User: An arginine on a strand of the Mss4-like protein from Pterula gracilis meets several side chains of a 90-residue minibinder. What does this site favor?
Target: MTSESSETYRGFCHCKAVSWAVSGKPLRRVFCHCTLCQRLHGAPFVHAIQYPNSQFRWTHAGPHEDHIERFNIPEKPWKYRVRCKKCGVMVVGENTKIDVLGVFGGGMERDGDGNVKDWDKVKATDHIFYDTRLMDVHDGLPKWEGYPEQSKLLSST
Starting binder: VEHPIDPEDVQGDLWIAQAYLEYAGRPDVFRRIRAQVDEIVRRYGATPATIDVIGEALVTINAELRAGRVEAVERLDPIELFEEIRRRQQ

The two are predicted to dock like this:
Amino acid sequence: MTSESSETYRGFCHCKAVSWAVSGKPLRRVFCHCTLCQRLHGAPFVHAIQYPNSQFRWTHAGPHEDHIERFNIPEKPWKYRVRCKKCGVMVVGENTKIDVLGVFGGGMERDGDGNVKDWDKVKATDHIFYDTRLMDVHDGLPKWEGYPEQSKLLSST
Amino acid sequence: VEHPIDPEDVQGDLWIAQAYLEYAGRPDVFRRIRAQVDEIVRRYGATPATIDVIGEALVTINAELRAGRVEAVERLDPIELFEEIRRRQQ
């Protein structure tokens, strides 16, 4: 007895002091290769799953300011990154202009084999900002110069 | 290039509006919005001032879509909204 529209996906930082849940279908799911994501996360690309703010909640106890720090992106002042104060893990990216945020696939809860739970519901559908990739990815997903259908399709192999 | 809208933030806002409209079963409304944004760029040029006004218009559109008011967005004229915003900034 499950409802696909009421599914909840959960994640947490490394030390588990910060935890969150998102409900329902994401707006977008991507691997982002932009240089900002690469630098902010120390990673070749970031698995971002975007939701309206209304579908997100913190699930850790107590006041949020005891657990998280927000950092503004200076060149994009409506954007923030949120991290755990204790372990430093980046858990959320905010866009305050349109009230959308991203959670990161690497922080999602895992099953007993270490795989992200409900992977088929949260896995990326597209690579974005692919021109600055650190490596070619041959996963059959579309690779875009920028945002899907708003920029040039570079590859789909 | 099929989608010449710059800067990246306008592209991102369009992409999010598209998601809302696809989930509502109204990709036709998105196609109209996209065409009107293209027409604004054709009329006024892809200048930083024009892009900023398009961005502000898309914030309004996304707020309505987030609230579930697809019919209000369908009745909205993006070119008229752009011109209204532009007048306010003069």

Model: That arginine, target R28, lies against W15, Q18, A19 and E22 on the binder's first helix, while the third helix covers target K97, I98 and D99. All structures here are modeled, and every binding outcome is computed from them rather than measured. Each step makes replacements in the binder and is compared with the incumbent, the best design so far.

User: What happens to affinity with E8P?

Model: Predicted affinity falls. Either residue rests against target F129, so contacts don't explain it. Proline lacks a backbone NH and may disturb the first helix. E8 stays.

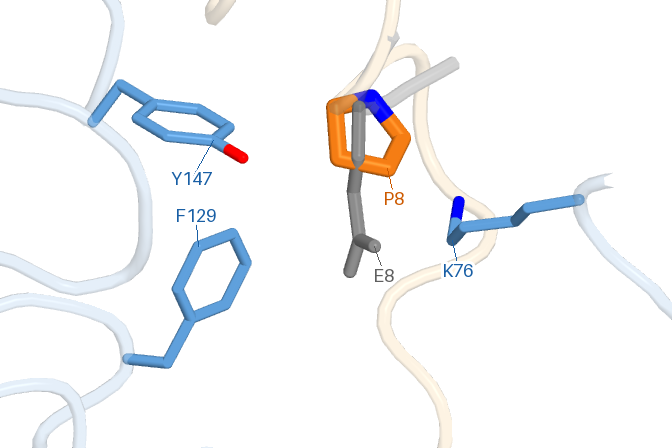
E8P near target K76, F129 and Y147, with the old side chain gray, the new one orange and target residues blue. Only one of the repeated predictions is pictured each time, with dashes for its possible hydrogen bonds; the discussion ignores those that don't recur across predictions.

User: Before I order R66P, does it hurt binding?

Model: No, it is predicted to be essentially neutral. Proline still touches target D99 but gives up arginine's salt bridge to it and hydrogen bond to the I98 backbone. Binder Y20 gains a bond to the D99 backbone, which may compensate. R66 stays.

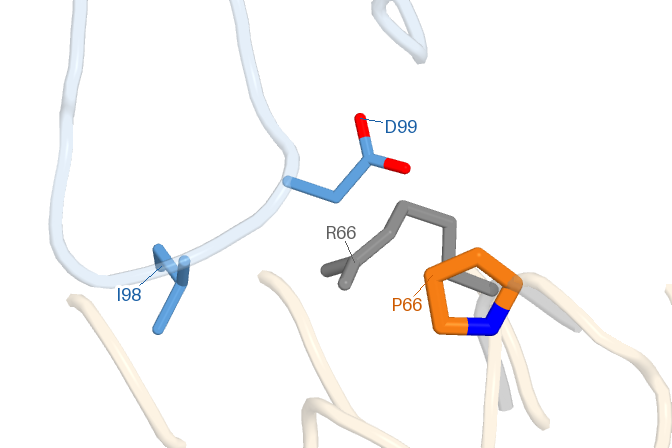
R66P near target I98 and D99.

User: Is V59T a downgrade?

Model: No, a lateral move in the model. Threonine has nearly valine's shape and leans on target K97 from the third helix just as valine does. V59 stays.

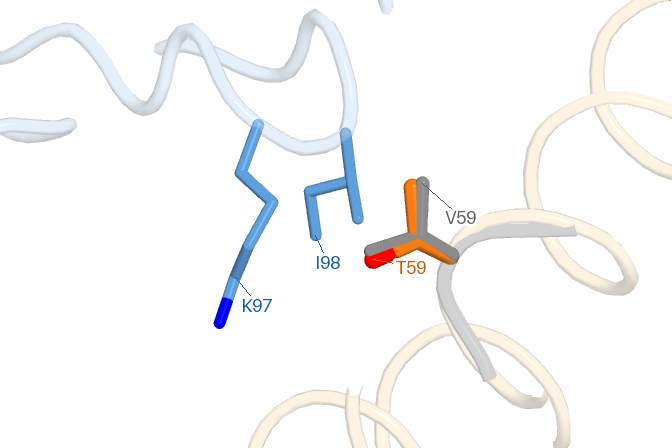
V59T near target K97 and I98.

User: Does E8Y+D9L+Q11I retain, exceed or fall short of the incumbent's binding?

Model: It falls far short in the prediction, with no reliable placement on the target. Binder D9 normally pairs with target K76, and Q11 hydrogen-bonds to the Q150 backbone. Hydrocarbon side chains can do neither, a plausible cause, though E8 also changes beside target F129. The set is dropped.

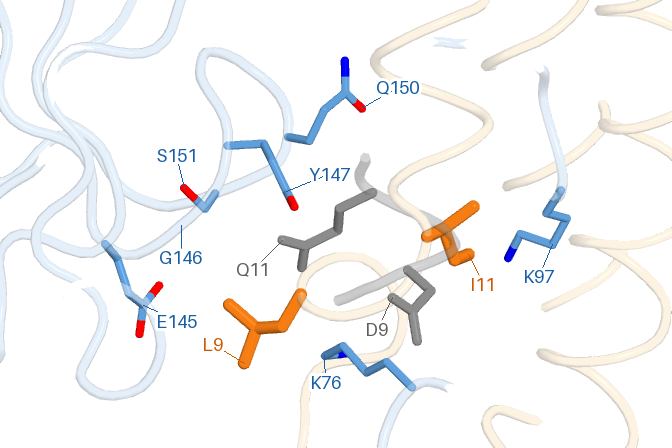
D9L and Q11I near target K76, Y147 and Q150, with the variant laid onto the earlier pose.

User: Is Q11E+L14H+Y20F stronger or weaker?

Model: Predicted to be much weaker, and the model cannot dock it with confidence. Q11E removes the amide donor facing target Q150, L14H alters a residue grazing Q150, and Y20F removes the hydroxyl from a ring over target L27 and P52. Any could contribute, and none is kept.

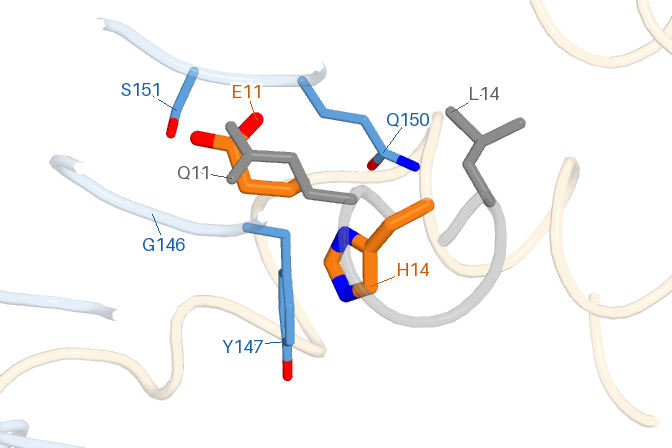
Q11E and L14H near target Y147 and Q150.

User: Can E8L+Q18M out-bind the incumbent?

Model: No, its computed binding falls far short. Leucine loses glutamate's contact with target F129. Methionine touches target E149 but cannot reproduce glutamine's hydrogen bonds to it and R28, which suggests this spot prefers a polar group. Both are discarded.

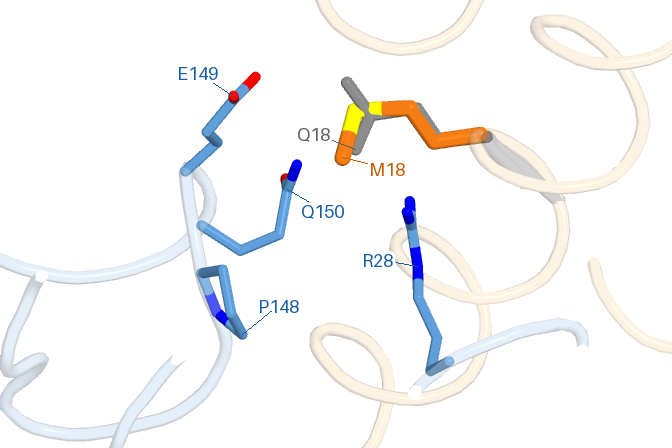
Q18M near target R28 and E149.

User: What does Y23Q do to affinity?

Model: Predicted affinity rises. Glutamine, on the first helix, keeps the hydrogen bond to the target P26 backbone while shedding tyrosine's packing against K25 and P26. The bond may matter more than the ring, though contacts alone don't explain the gain. This becomes the incumbent.

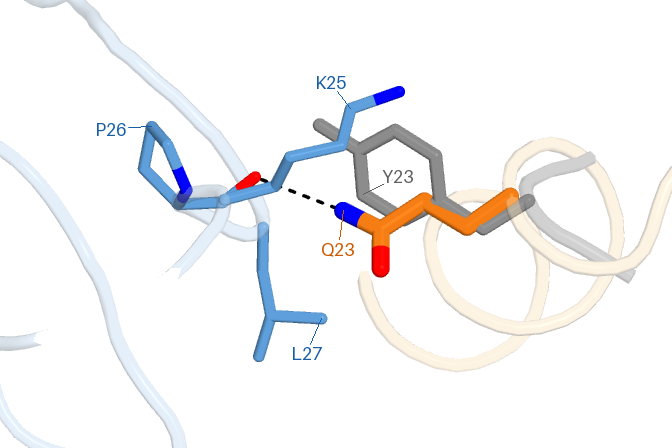
Y23Q near target K25, P26 and L27.

User: Would I16L+E22W hurt binding?

Model: Yes, predicted binding suffers badly. Leucine touches target L27 and I98 as isoleucine does, but tryptophan finds no lasting partner in place of E22's salt bridge to target R28. Binder W15 and Q18 also lose their hydrogen bonds to R28, so disruption around that arginine is a likely cause. The incumbent stands.

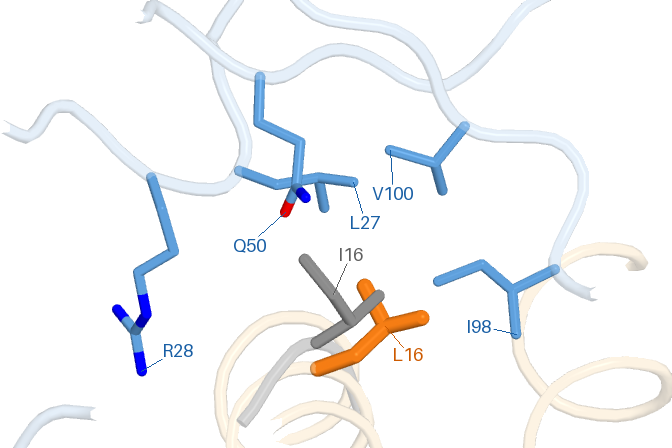
I16L near target L27, R28 and I98.

User: Should I16E+R66M count as a downgrade?

Model: Yes, a large predicted downgrade. Glutamate hydrogen-bonds to target Q50 but leaves L27 and puts a charge beside nonpolar I98. Methionine lies against target I98 and D99 without arginine's polar bonds. Since R66P loses those bonds harmlessly, I16E is the likelier culprit, though it isn't tested alone. Neither is kept.

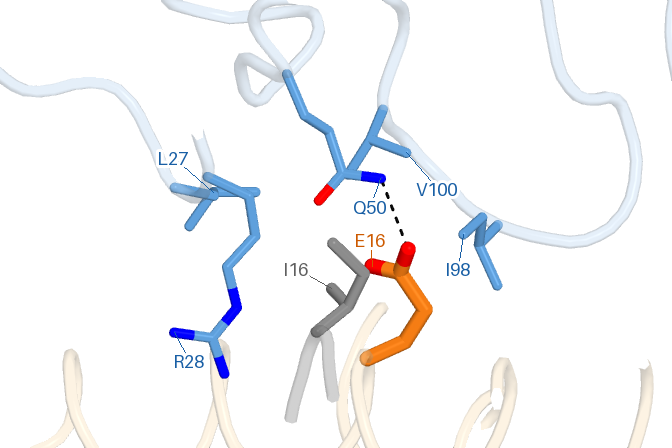
I16E near target L27, Q50 and I98.

User: Where does D13E+Y20N stand against the incumbent?

Model: Far short of it in modeled binding. Either acid at binder position 13 touches target I98. Asparagine, however, only brushes target L27, where tyrosine covers both L27 and P52, and binder I16 loses L27 too. Uncovering that nonpolar patch probably costs. The pair is dropped.

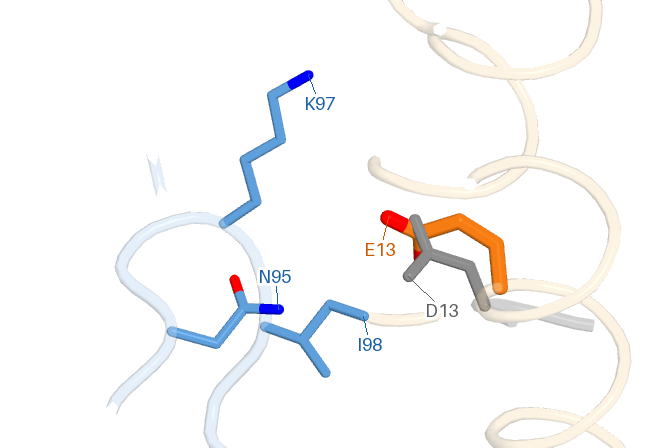
D13E near target N95, K97 and I98.

User: Stronger or weaker with H3F+N62L?

Model: Stronger, as predicted by the model. In the binder's opening loop, histidine has no stable contact, while phenylalanine skims target P74, E75, P77 and W78. On the third helix, leucine replaces a polar amide against target I98, plausibly a better match. Credit can't be divided, and the gain comes despite binder E22 losing its salt bridge to R28. Both join the incumbent.

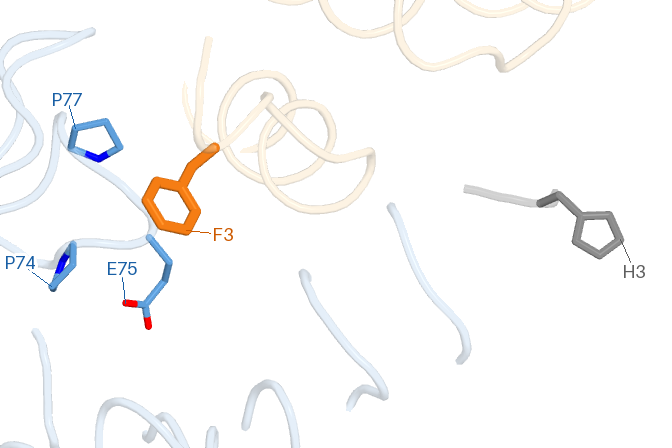
H3F near target P74, E75 and P77, with the old binder laid onto the new pose.

User: Can G12E+D13N+F30Y beat the incumbent?

Model: Yes, it is predicted to bind better. Glycine hardly reaches target Y147, whereas glutamate lies against it, forms a salt bridge with K79 and hydrogen-bonds to N95. D13N gives up a salt bridge to target K97, and either ring at position 30, on the second helix, just grazes target Q150. E12 is the plausible driver, but it isn't isolated. All three carry forward.

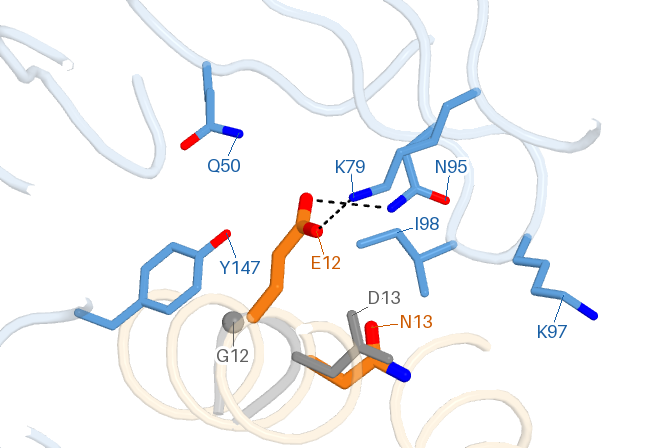
G12E and D13N near target K79, N95, K97 and Y147.

User: How does affinity respond to D9E+L14F+I16L?

Model: Predicted affinity drops. The longer acid at position 9 trades salt bridges with target K76 and K79 for one with K97. Phenylalanine makes less contact with target Q150 than L14 does, and residue 16 shifts from target I98 to L27. Keeping the chemical class apparently doesn't ensure the fit. The incumbent stands.

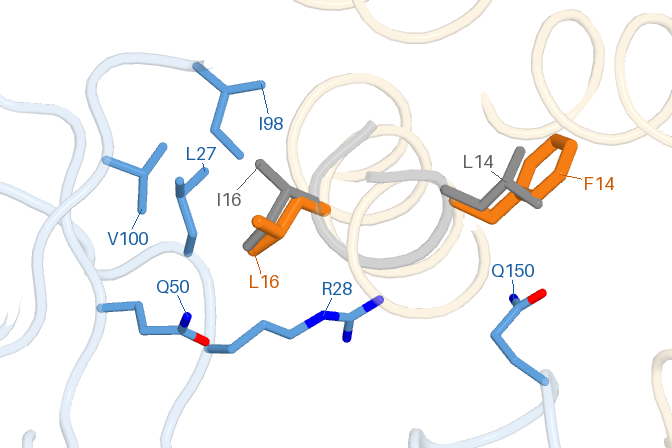
I16L and L14F near target L27, I98 and Q150.

User: Before F3M+E12D+Q23F goes on the order sheet, does it harm binding?

Model: Yes, heavily, in the prediction. Methionine keeps the contacts F3 now makes with target E75 and P77. Aspartate, one carbon shorter than glutamate, loses the bonds to target K79 and N95. Phenylalanine at 23 spreads over target K25, P26 and L27 but cannot bond to the P26 backbone. Those polar losses probably outweigh the added packing, and the set is dropped.

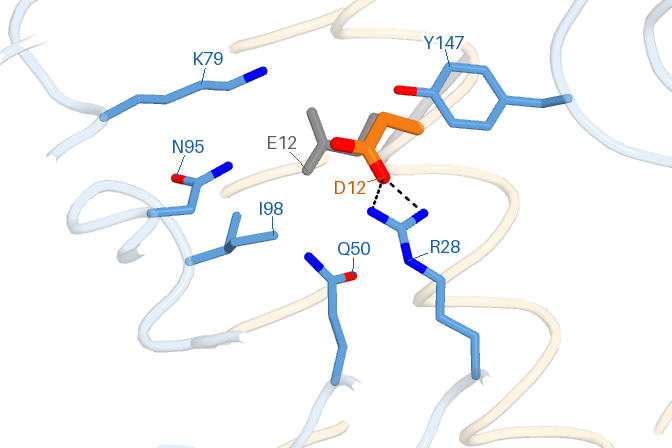
E12D near target K79, N95 and Y147.

User: Is E2P a downgrade from the incumbent?

Model: No, predicted binding is about level. Neither residue holds a contact with the target from this loop position, and the hydrogen bonds that shift around target Y147 and Q150 seem to matter little overall. E2 stays.

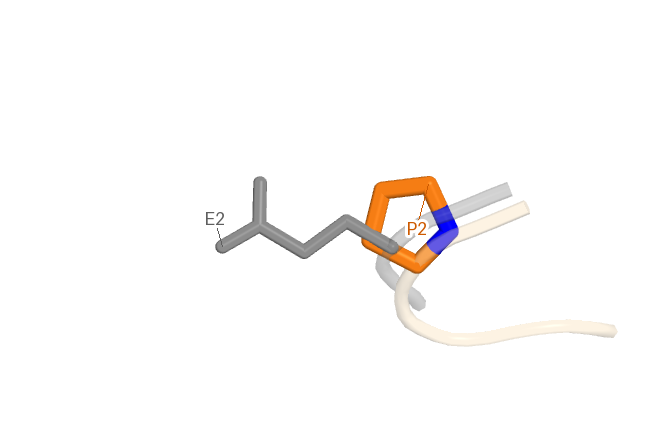
E2P, with no target residue close enough to draw.

User: Does D9L+Y20V+V59Y match, exceed or trail the incumbent?

Model: It trails far behind in computed binding. Leucine touches target W78 and K97 but forfeits aspartate's salt bridges to K76 and K79. Valine at 20 keeps target L27 but misses P52, while tyrosine at 59 still meets target K97. Lost charge pairing and reduced nonpolar cover are both plausible causes. None is kept.

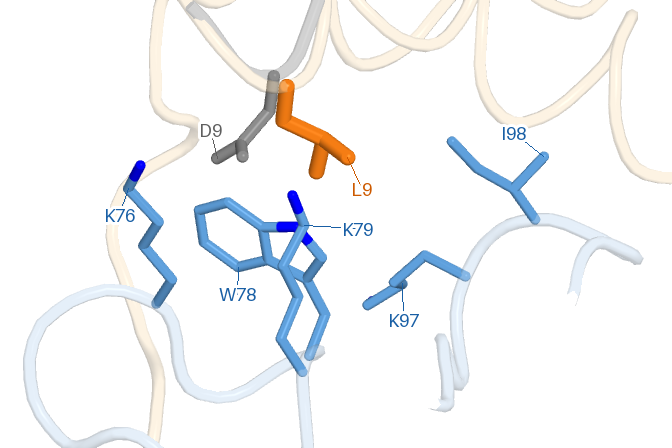
D9L near target K76, W78, K79 and K97.

User: Is A19F+L62F stronger or weaker?

Model: Much weaker in the model. Residue 19 still meets target L27 and R28, and residue 62 still meets I98, but binder F3 comes away from target E75 and P77. The larger rings may crowd the interface and shift the binder, though which one matters is unresolved. Both are discarded.

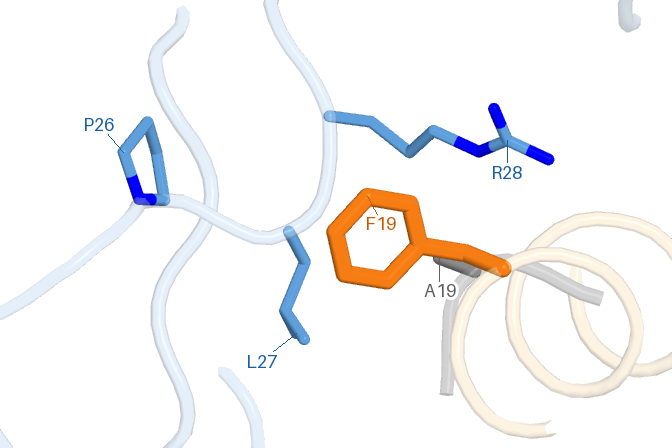
A19F near target P26, L27 and R28.

User: Which design is best overall, and what does this target want?

Model: The best carries H3F+G12E+D13N+Y23Q+F30Y+N62L. It is predicted to bind far better than the start, with a confidently modeled interface.
Final binder: VEFPIDPEDVQENLWIAQAYLEQAGRPDVYRRIRAQVDEIVRRYGATPATIDVIGEALVTILAELRAGRVEAVERLDPIELFEEIRRRQQ

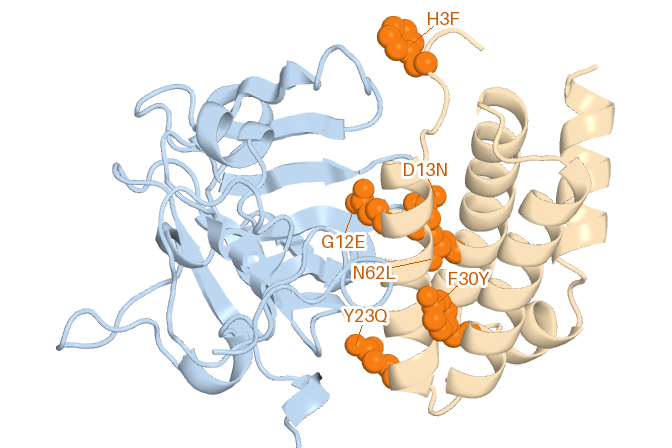
The final complex, with the target pale blue, the binder pale orange and side chains that differ from the start as orange spheres.

The predictions favor a first helix with a nonpolar core and well-placed polar groups around it. Binder W15, never replaced, lies against target R28, V30, Q50, Y147 and P148. Beside it, the favored residues are a small A19 against target L27 and R28, a large Y20 over L27 and P52, and nonpolar I16 and L62 against I98.

The target's lysines appear to want acids of the right length: aspartate at binder position 9 for K76 and K79, and glutamate at 12 for K79 and nearby N95. Glutamines suit binder positions 11, 18 and 23, bonding respectively to the target Q150 backbone, to R28 and E149, and to the P26 backbone. Binder F3 adds contact with target E75 and P77, while positions 2, 59 and 66 each tolerate the replacement tried there alone.

The predictions disfavor proline at binder position 8. Less certainly, because these replacements come in groups, they also disfavor charge at 16, bulk at 19 or 62, a small side chain at 20, and trading the polar bonds at 9, 11, 18 or 23 for hydrophobic contact.